# Shaping an antibody against a regulatory protein

Let us begin with a glutamine. It sits at the end of a helix, just where the chain turns into a short loop, and its amide can both donate and accept hydrogen bonds. It belongs to our target, a regulatory protein, and our binder is an antibody Fv.

Here is the target: MNTKKLKAAIIEQGYSIGQFAEIIDMDRSKFYRRLSRDGDTFTIAEVLSIKDKLNLTPKDVVDIFLP

And here is the starting design: VH: EVQLVESGGGLVRPGRSLRLSCTVSGFGASLGNVSWVRQAPGKGLEWISFIRDKANGGTKEYAASVKGRFTISRDDSKNIAYLQMNSLKTEDTAVYYCTRARAIYDGSYFTGLSNVWGQGTTVTVSS VL: DIQMTQSPSSLSASVGDRVTITCRTSQDIYTELAWYQQKPGKAPKLLIFDASYLATGVPSRFSGSGSGTVFTLTISSLQPEDFAAYYCQQYDRYPWTFGQGTRLEIK

Modelled complex:
Amino acid sequence: MNTKKLKAAIIEQGYSIGQFAEIIDMDRSKFYRRLSRDGDTFTIAEVLSIKDKLNLTPKDVVDIFLP
Amino acid sequence: EVQLVESGGGLVRPGRSLRLSCTVSGFGASLGNVSWVRQAPGKGLEWISFIRDKANGGTKEYAASVKGRFTISRDDSKNIAYLQMNSLKTEDTAVYYCTRARAIYDGSYFTGLSNVWGQGTTVTVSS
Amino acid sequence: DIQMTQSPSSLSASVGDRVTITCRTSQDIYTELAWYQQKPGKAPKLLIFDASYLATGVPSRFSGSGSGTVFTLTISSLQPEDFAAYYCQQYDRYPWTFGQGTRLEIK
């Protein structure tokens, strides 16, 4: 996964990384662990929540999660 | 290139009000997410307020030092963010900056972060 | 609130020197730390974000490192234009907070 692009998208929407974890109803430590594992442990439900909260297009999702 | 310009600073007496503006310009520019940061004479930087893009809920945040006295707002049709400063105190004397961050891409690849600041507007609160 | 403490508060150095500035945080902020440069009478300029990522247009002699509660900014070979104030900032949680600053002066 493109972790830096995801972090940049979160920051560009005006969230800190930790604040965004709360917005998608995820524990902060858990979210940071997913990011540190290059995102390969995100569930489909978590990816869909991220897509919804960041208003990502399907292309954005592919570019971030399926590079 | 995107540019930010602050305006509305001046000399006022304690207890009075001022309204600051932050204007965003540049081809295709939009207001985005805007922060206000101030710097008292000879002192460091202090973040004071933030407003998120309306597309992401338009939420507002304030530092404790200004909460209840300052109000941040936006007019996206004009690309202007405002800071309404009420009940001004001598401690509010500072240069006020607006700032925003933006990710930079080369196609799909993230290549960096650009952070733009205005040149600041001076607010002096003095009897 | 997360308190940010920079060290040293000021230092003098010569052109060509290697300089290191430290930022310590009162709580774990993971990597949500930025570094700024500010010259007298000018707005701050972003140097580093996410603890170690160089902002667009920043010279490669600037570098950042650290995570958790201890972070460093390093200038590998000081240039005349690098004499300025430097600030760390956390953006892990509101309120966002800055360090008190480090003044870098020419020797």

All structures and binding effects here are computed, not measured, and may be mistaken. Numbering runs sequentially along each chain rather than following an antibody scheme. Each round is compared with the working design, the best one so far.

## 1. Heavy A101L

We start in CDR-H3 with heavy A101L, and predicted affinity rises. The starting design cannot be placed reliably on the target, whereas this variant settles with its leucine against target I11. A larger hydrophobic side chain plausibly reaches a surface that alanine cannot. We carry the leucine forward.

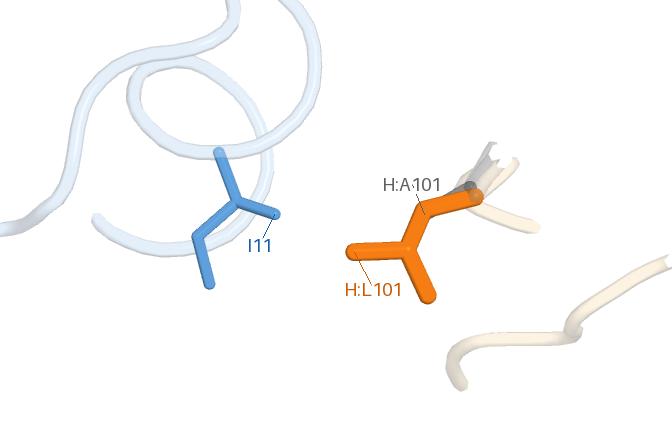
Heavy A101L is shown beside target I11, with the old side chain in gray, the new one in orange and the target in blue. Here and below, any dashes link polar atoms that lie close in one sampled model; the description keeps to bonds found in a majority of the models.

## 2. Heavy N56S/Y105W and light Y53M

Together, heavy N56S/Y105W and light Y53M are computed to be about neutral. In CDR-H2, serine preserves the asparagine's hydrogen bonding to target Q13 and also reaches that residue's backbone. In CDR-H3, tryptophan touches target K5, as tyrosine does, and extends to target A8. In CDR-L2, methionine takes over the tyrosine's contact with target K4. Each seems to do much the same job as before, and the working design stays.

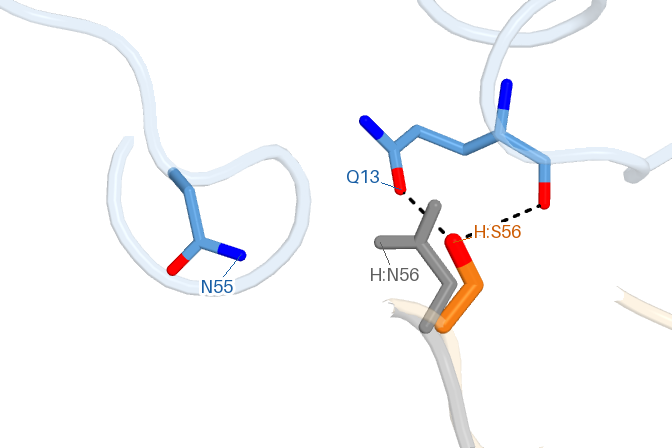
Heavy N56S is shown with target Q13 and N55.

## 3. Heavy R52I

Heavy R52I, in CDR-H2, is expected to reduce affinity sharply. The arginine hydrogen-bonds to the backbone of target Q13 and G14 and lies against target Y15. With isoleucine, no dependable binding arrangement emerges. A short, branched hydrocarbon cannot donate hydrogen bonds to the carbonyls at a helix end, which probably explains the loss. We keep the arginine.

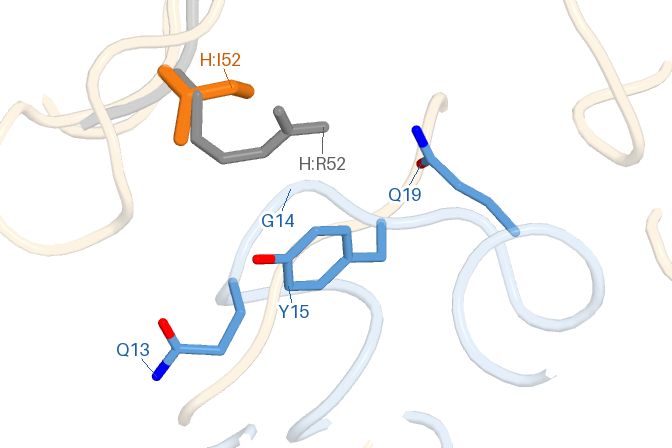
Heavy R52I is laid onto the earlier design's pose, near target Q13, G14, Y15 and Q19.

## 4. Heavy N56Y

With heavy N56Y, predicted affinity hardly moves. The asparagine's hydrogen bond to target Q13 disappears, but the ring still touches that residue, extends to target L54 and N55, and bonds to the backbone of target L54. Elsewhere, light E32 gains a hydrogen bond to the backbone of target I17. Gains and losses may cancel, and we retain the asparagine.

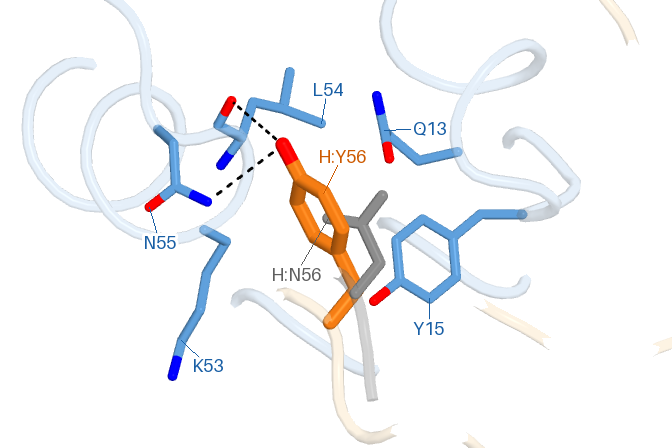
Heavy N56Y appears among target Q13, Y15, K53, L54 and N55.

## 5. Heavy R52G/Y105Q and light Y53P

Heavy R52G/Y105Q with light Y53P is computed to be strongly unfavorable. Beforehand, the arginine holds the backbone of target Q13 and G14, while the heavy and light tyrosines rest on target K5 and K4, respectively. Afterward, the antibody has no reliable placement. Round 3 makes the missing arginine a likely cause, though losing the rings or putting proline in CDR-L2 could contribute. We discard the set.

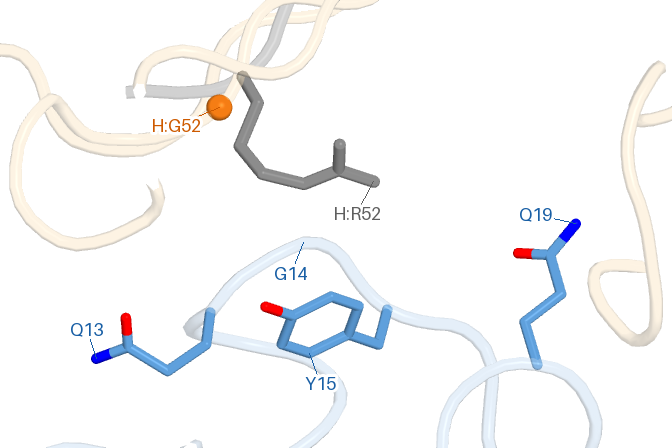
Heavy R52G is drawn with target Q13, G14, Y15 and Q19.

## 6. Heavy R102N

Back in CDR-H3, heavy R102N is expected to make little difference. Arginine and asparagine alike only graze target E12, although heavy S108 picks up a contact with target K59. You might expect an arginine near a glutamate to matter, but this one apparently contributes little. The change is not kept.

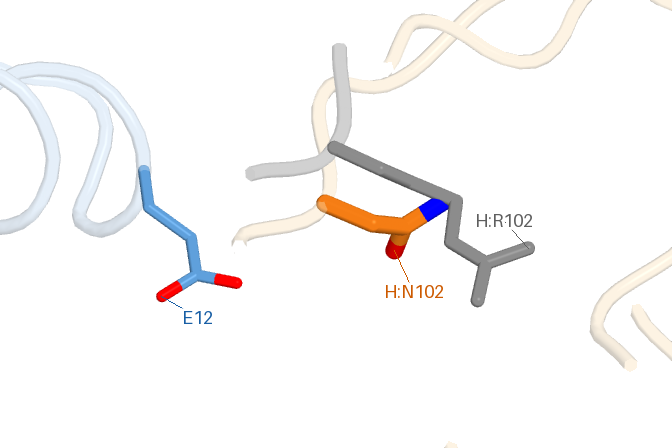
Heavy R102N is shown near target E12.

## 7. Light E32K

Now we reverse a charge in CDR-L1 with light E32K, and predicted affinity falls steeply. The glutamate sits against target I17 and Y32; with lysine, the complex can no longer be modelled with confidence. Target R28 is nearby and the site is rich in lysines, so repulsion is a reasonable inference. The glutamate stays.

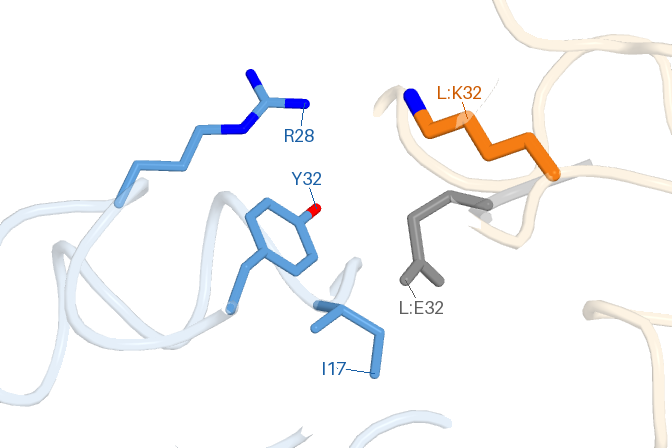
Light E32K appears with target I17, R28 and Y32.

## 8. Heavy N33S

Heavy N33S, in CDR-H1, leaves predicted affinity about level. Asparagine hydrogen-bonds to the backbone of target E12, while serine bonds to target Q13 instead, and heavy F50 also comes against that glutamine. This looks like an even trade between polar partners, and the working design is unchanged.

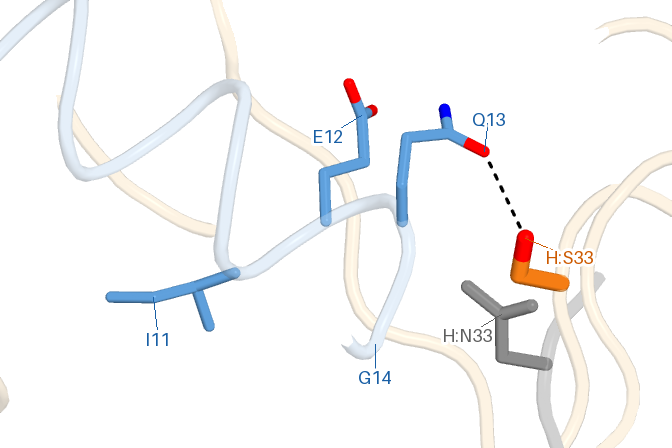
Heavy N33S is shown alongside target I11, E12, Q13 and G14.

## 9. Heavy R102K and light R93D

Pairing heavy R102K with light R93D is computed to be roughly neutral. The lysine, like the arginine before it, only brushes target E12. In CDR-L3, aspartate removes a positive charge from the vicinity of target R28, but scarcely reaches target S16 and Q19. Light Y30 also loses its contact with target R28, perhaps offsetting any relief from repulsion. We take neither change.

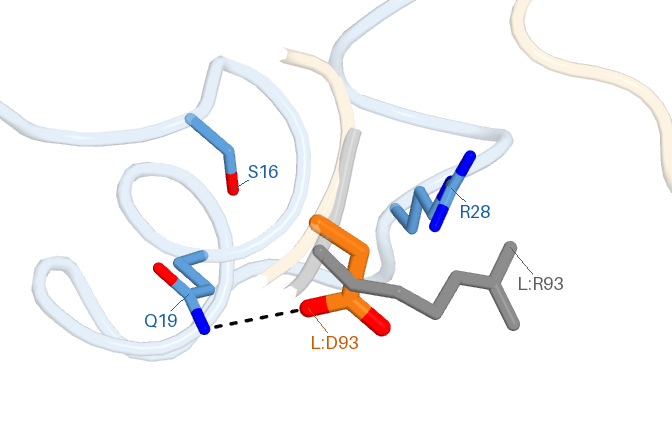
Light R93D is drawn with target S16, Q19 and R28.

## 10. Heavy F110W

Heavy F110W, in CDR-H3, is expected to enhance affinity. Both rings lie across target K4, K5 and A8, so the new contacts are elsewhere. Light E32 meets target S16 and hydrogen-bonds to the backbone of target I17, while light F49 meets target K4. The broader indole may cover the alanine and the lysines' hydrocarbon stems more fully, and seat the light chain better. Tryptophan joins the working design.

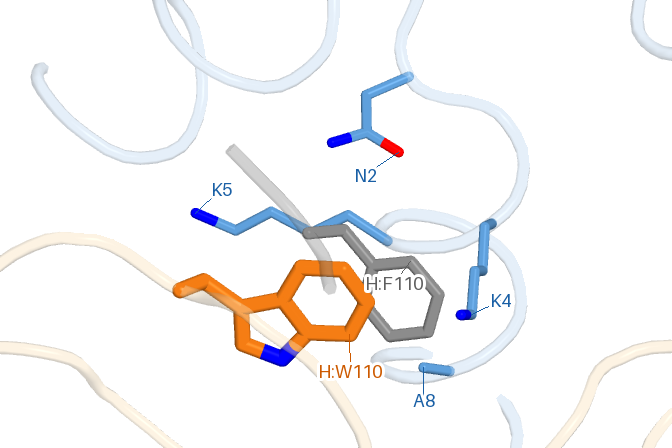
Heavy F110W is shown with target N2, K4, K5 and A8, with the old binder laid onto the new pose.

## 11. Heavy A103K

After heavy A103K, also in CDR-H3, predicted affinity is much the same. Alanine hardly reaches target E12, while lysine rests against it without forming a salt bridge. Heavy W110 gives up target K4, gains target A9 and I64, and bonds through its backbone to target K5. The loop seems to rearrange for no net benefit, so we leave the lysine behind.

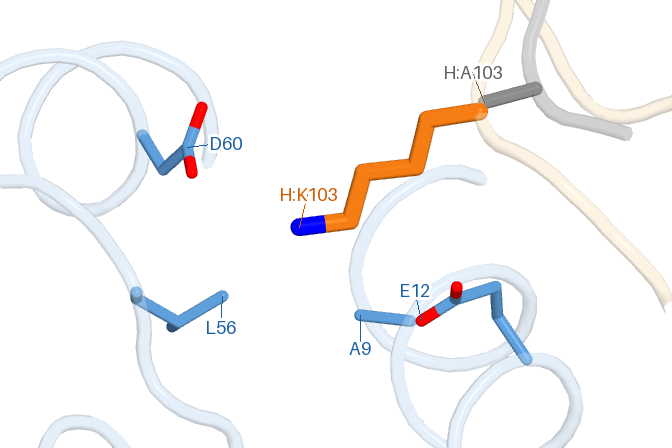
Heavy A103K appears with target A9, E12, L56 and D60.

## 12. Heavy N33S/A103G

Heavy N33S/A103G is expected to help. Serine again trades a hydrogen bond to the backbone of target E12 for one to target Q13, while glycine, like alanine, only skims target E12. Heavy R52 and N56 now close against target Q13, and the backbone of heavy A55 bonds to target N55.

Serine alone is neutral in round 8, so glycine may let the loops settle differently. But the working design has since gained heavy W110, and we cannot credit either change separately. Both go forward.

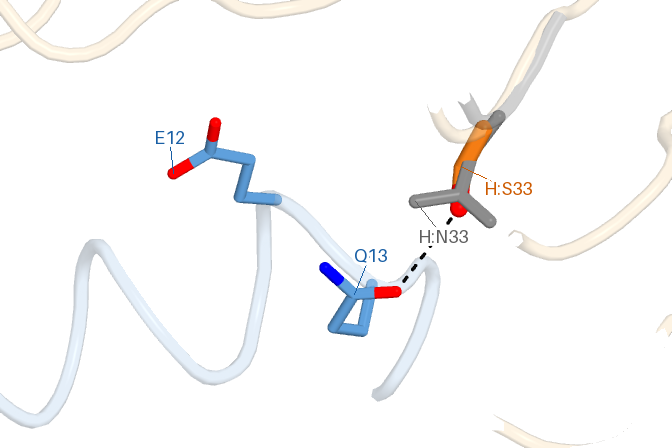
Heavy N33S is shown with target E12 and Q13.

## 13. Light R93G

Light R93G is expected to hurt considerably. The arginine makes only glancing contact with target Q19, as glycine does with target S16, so direct contacts do not explain the drop. However, light E32 loses its hydrogen bond to the backbone of target I17. Since aspartate is tolerated here in round 9, the trouble may be glycine's flexibility unsettling the light-chain loops. We set it aside.

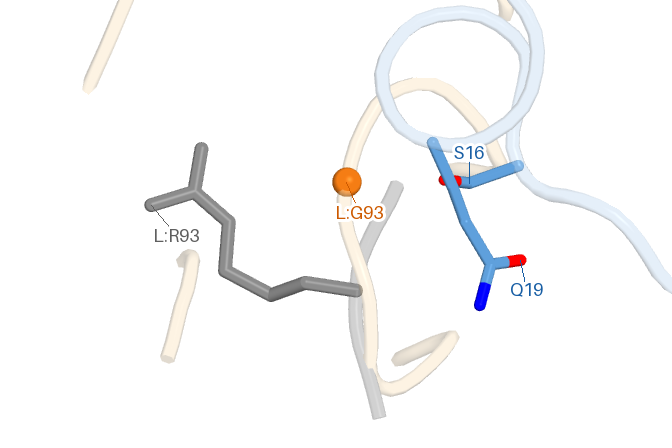
Light R93G is drawn near target S16 and Q19.

## 14. Heavy L113Y

With heavy L113Y, in CDR-H3, predicted affinity falls a long way. Tyrosine keeps the leucine's contact with target A8 and adds a hydrogen bond to its backbone. New hydrogen bonds also link heavy R52 to target Q19, the heavy G103 backbone to target E12, and light T31 to target K7.

Yet heavy S33 loses its bond to target Q13, heavy L101 leaves target E12, and heavy W110 leaves target K4. The bulkier ring probably shifts the interface into a poorer fit, despite the new bonds. Leucine stays.

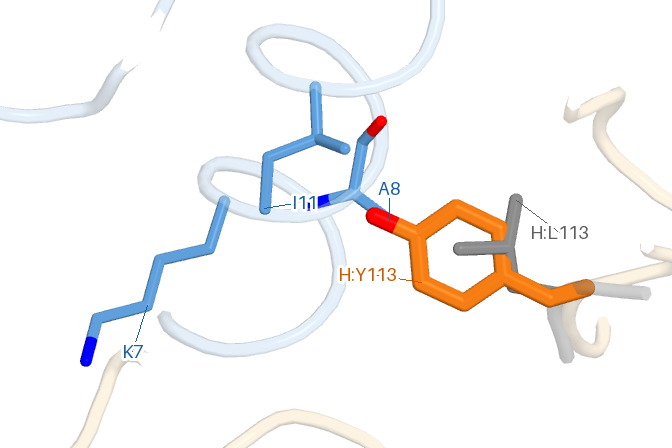
Heavy L113Y appears beside target K7, A8 and I11.

## 15. Light Y30D/D92Y/R93S

Light Y30D/D92Y/R93S is computed to be favorable. At light 30, tyrosine's packing against target R28 and Y32 gives way to a faint touch on the latter. Light 92 loses its salt bridge with target R28 but still bonds through its backbone to target S16. Light 93 goes from grazing target Q19 to having no lasting contact.

These local losses do not explain the gain. Over in CDR-H2, heavy D53 and N56 gain hydrogen bonds to target Q13 and Y15, respectively, while heavy A55 swaps its backbone bond to target N55 for packing. Perhaps the whole antibody sits better, though no single change can claim the credit. We keep all three.

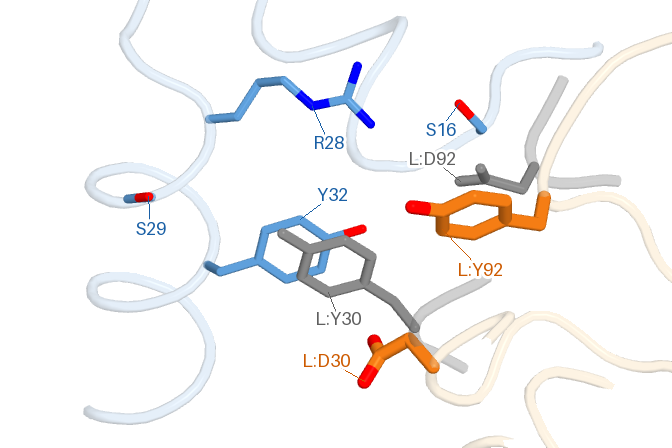
Light D92Y and Y30D are shown with target S16, R28, S29 and Y32.

## The resulting design

The best design comes from round 15 and carries heavy N33S/A101L/A103G/F110W and light Y30D/D92Y/R93S. Its predicted affinity is far above that of the start, and its interface is modelled with confidence.

Here is its sequence: VH: EVQLVESGGGLVRPGRSLRLSCTVSGFGASLGSVSWVRQAPGKGLEWISFIRDKANGGTKEYAASVKGRFTISRDDSKNIAYLQMNSLKTEDTAVYYCTRLRGIYDGSYWTGLSNVWGQGTTVTVSS VL: DIQMTQSPSSLSASVGDRVTITCRTSQDIDTELAWYQQKPGKAPKLLIFDASYLATGVPSRFSGSGSGTVFTLTISSLQPEDFAAYYCQQYYSYPWTFGQGTRLEIK

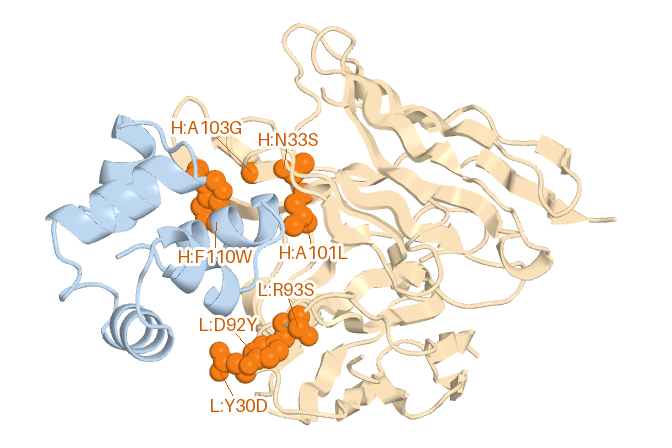
The whole final complex has the target in pale blue and the binder in pale orange, with side chains that differ from the start as orange spheres.

## What this target wants

Along the target's first helix, the predictions favor fitted hydrophobic side chains: leucine at heavy 101 against target I11, tryptophan at heavy 110 across target K4, K5 and A8, and leucine at heavy 113 on target A8. Salt bridges from heavy R100 to target E12 and light D50 to target K7 flank this patch, though neither is tested directly.

Where the helix ends, they favor hydrogen bonding. Arginine at heavy 52 holds the backbone of target Q13 and G14, while the small polar heavy S33, D53 and N56 surround our glutamine. Near target I17 and Y32, they favor glutamate at light 32. Heavy 56 and 102 appear more forgiving.

Finally, the predictions argue against stripping the arginine from heavy 52, putting a positive charge at light 32, crowding heavy 113 with tyrosine, or placing glycine at light 93, even though that position hardly meets the target.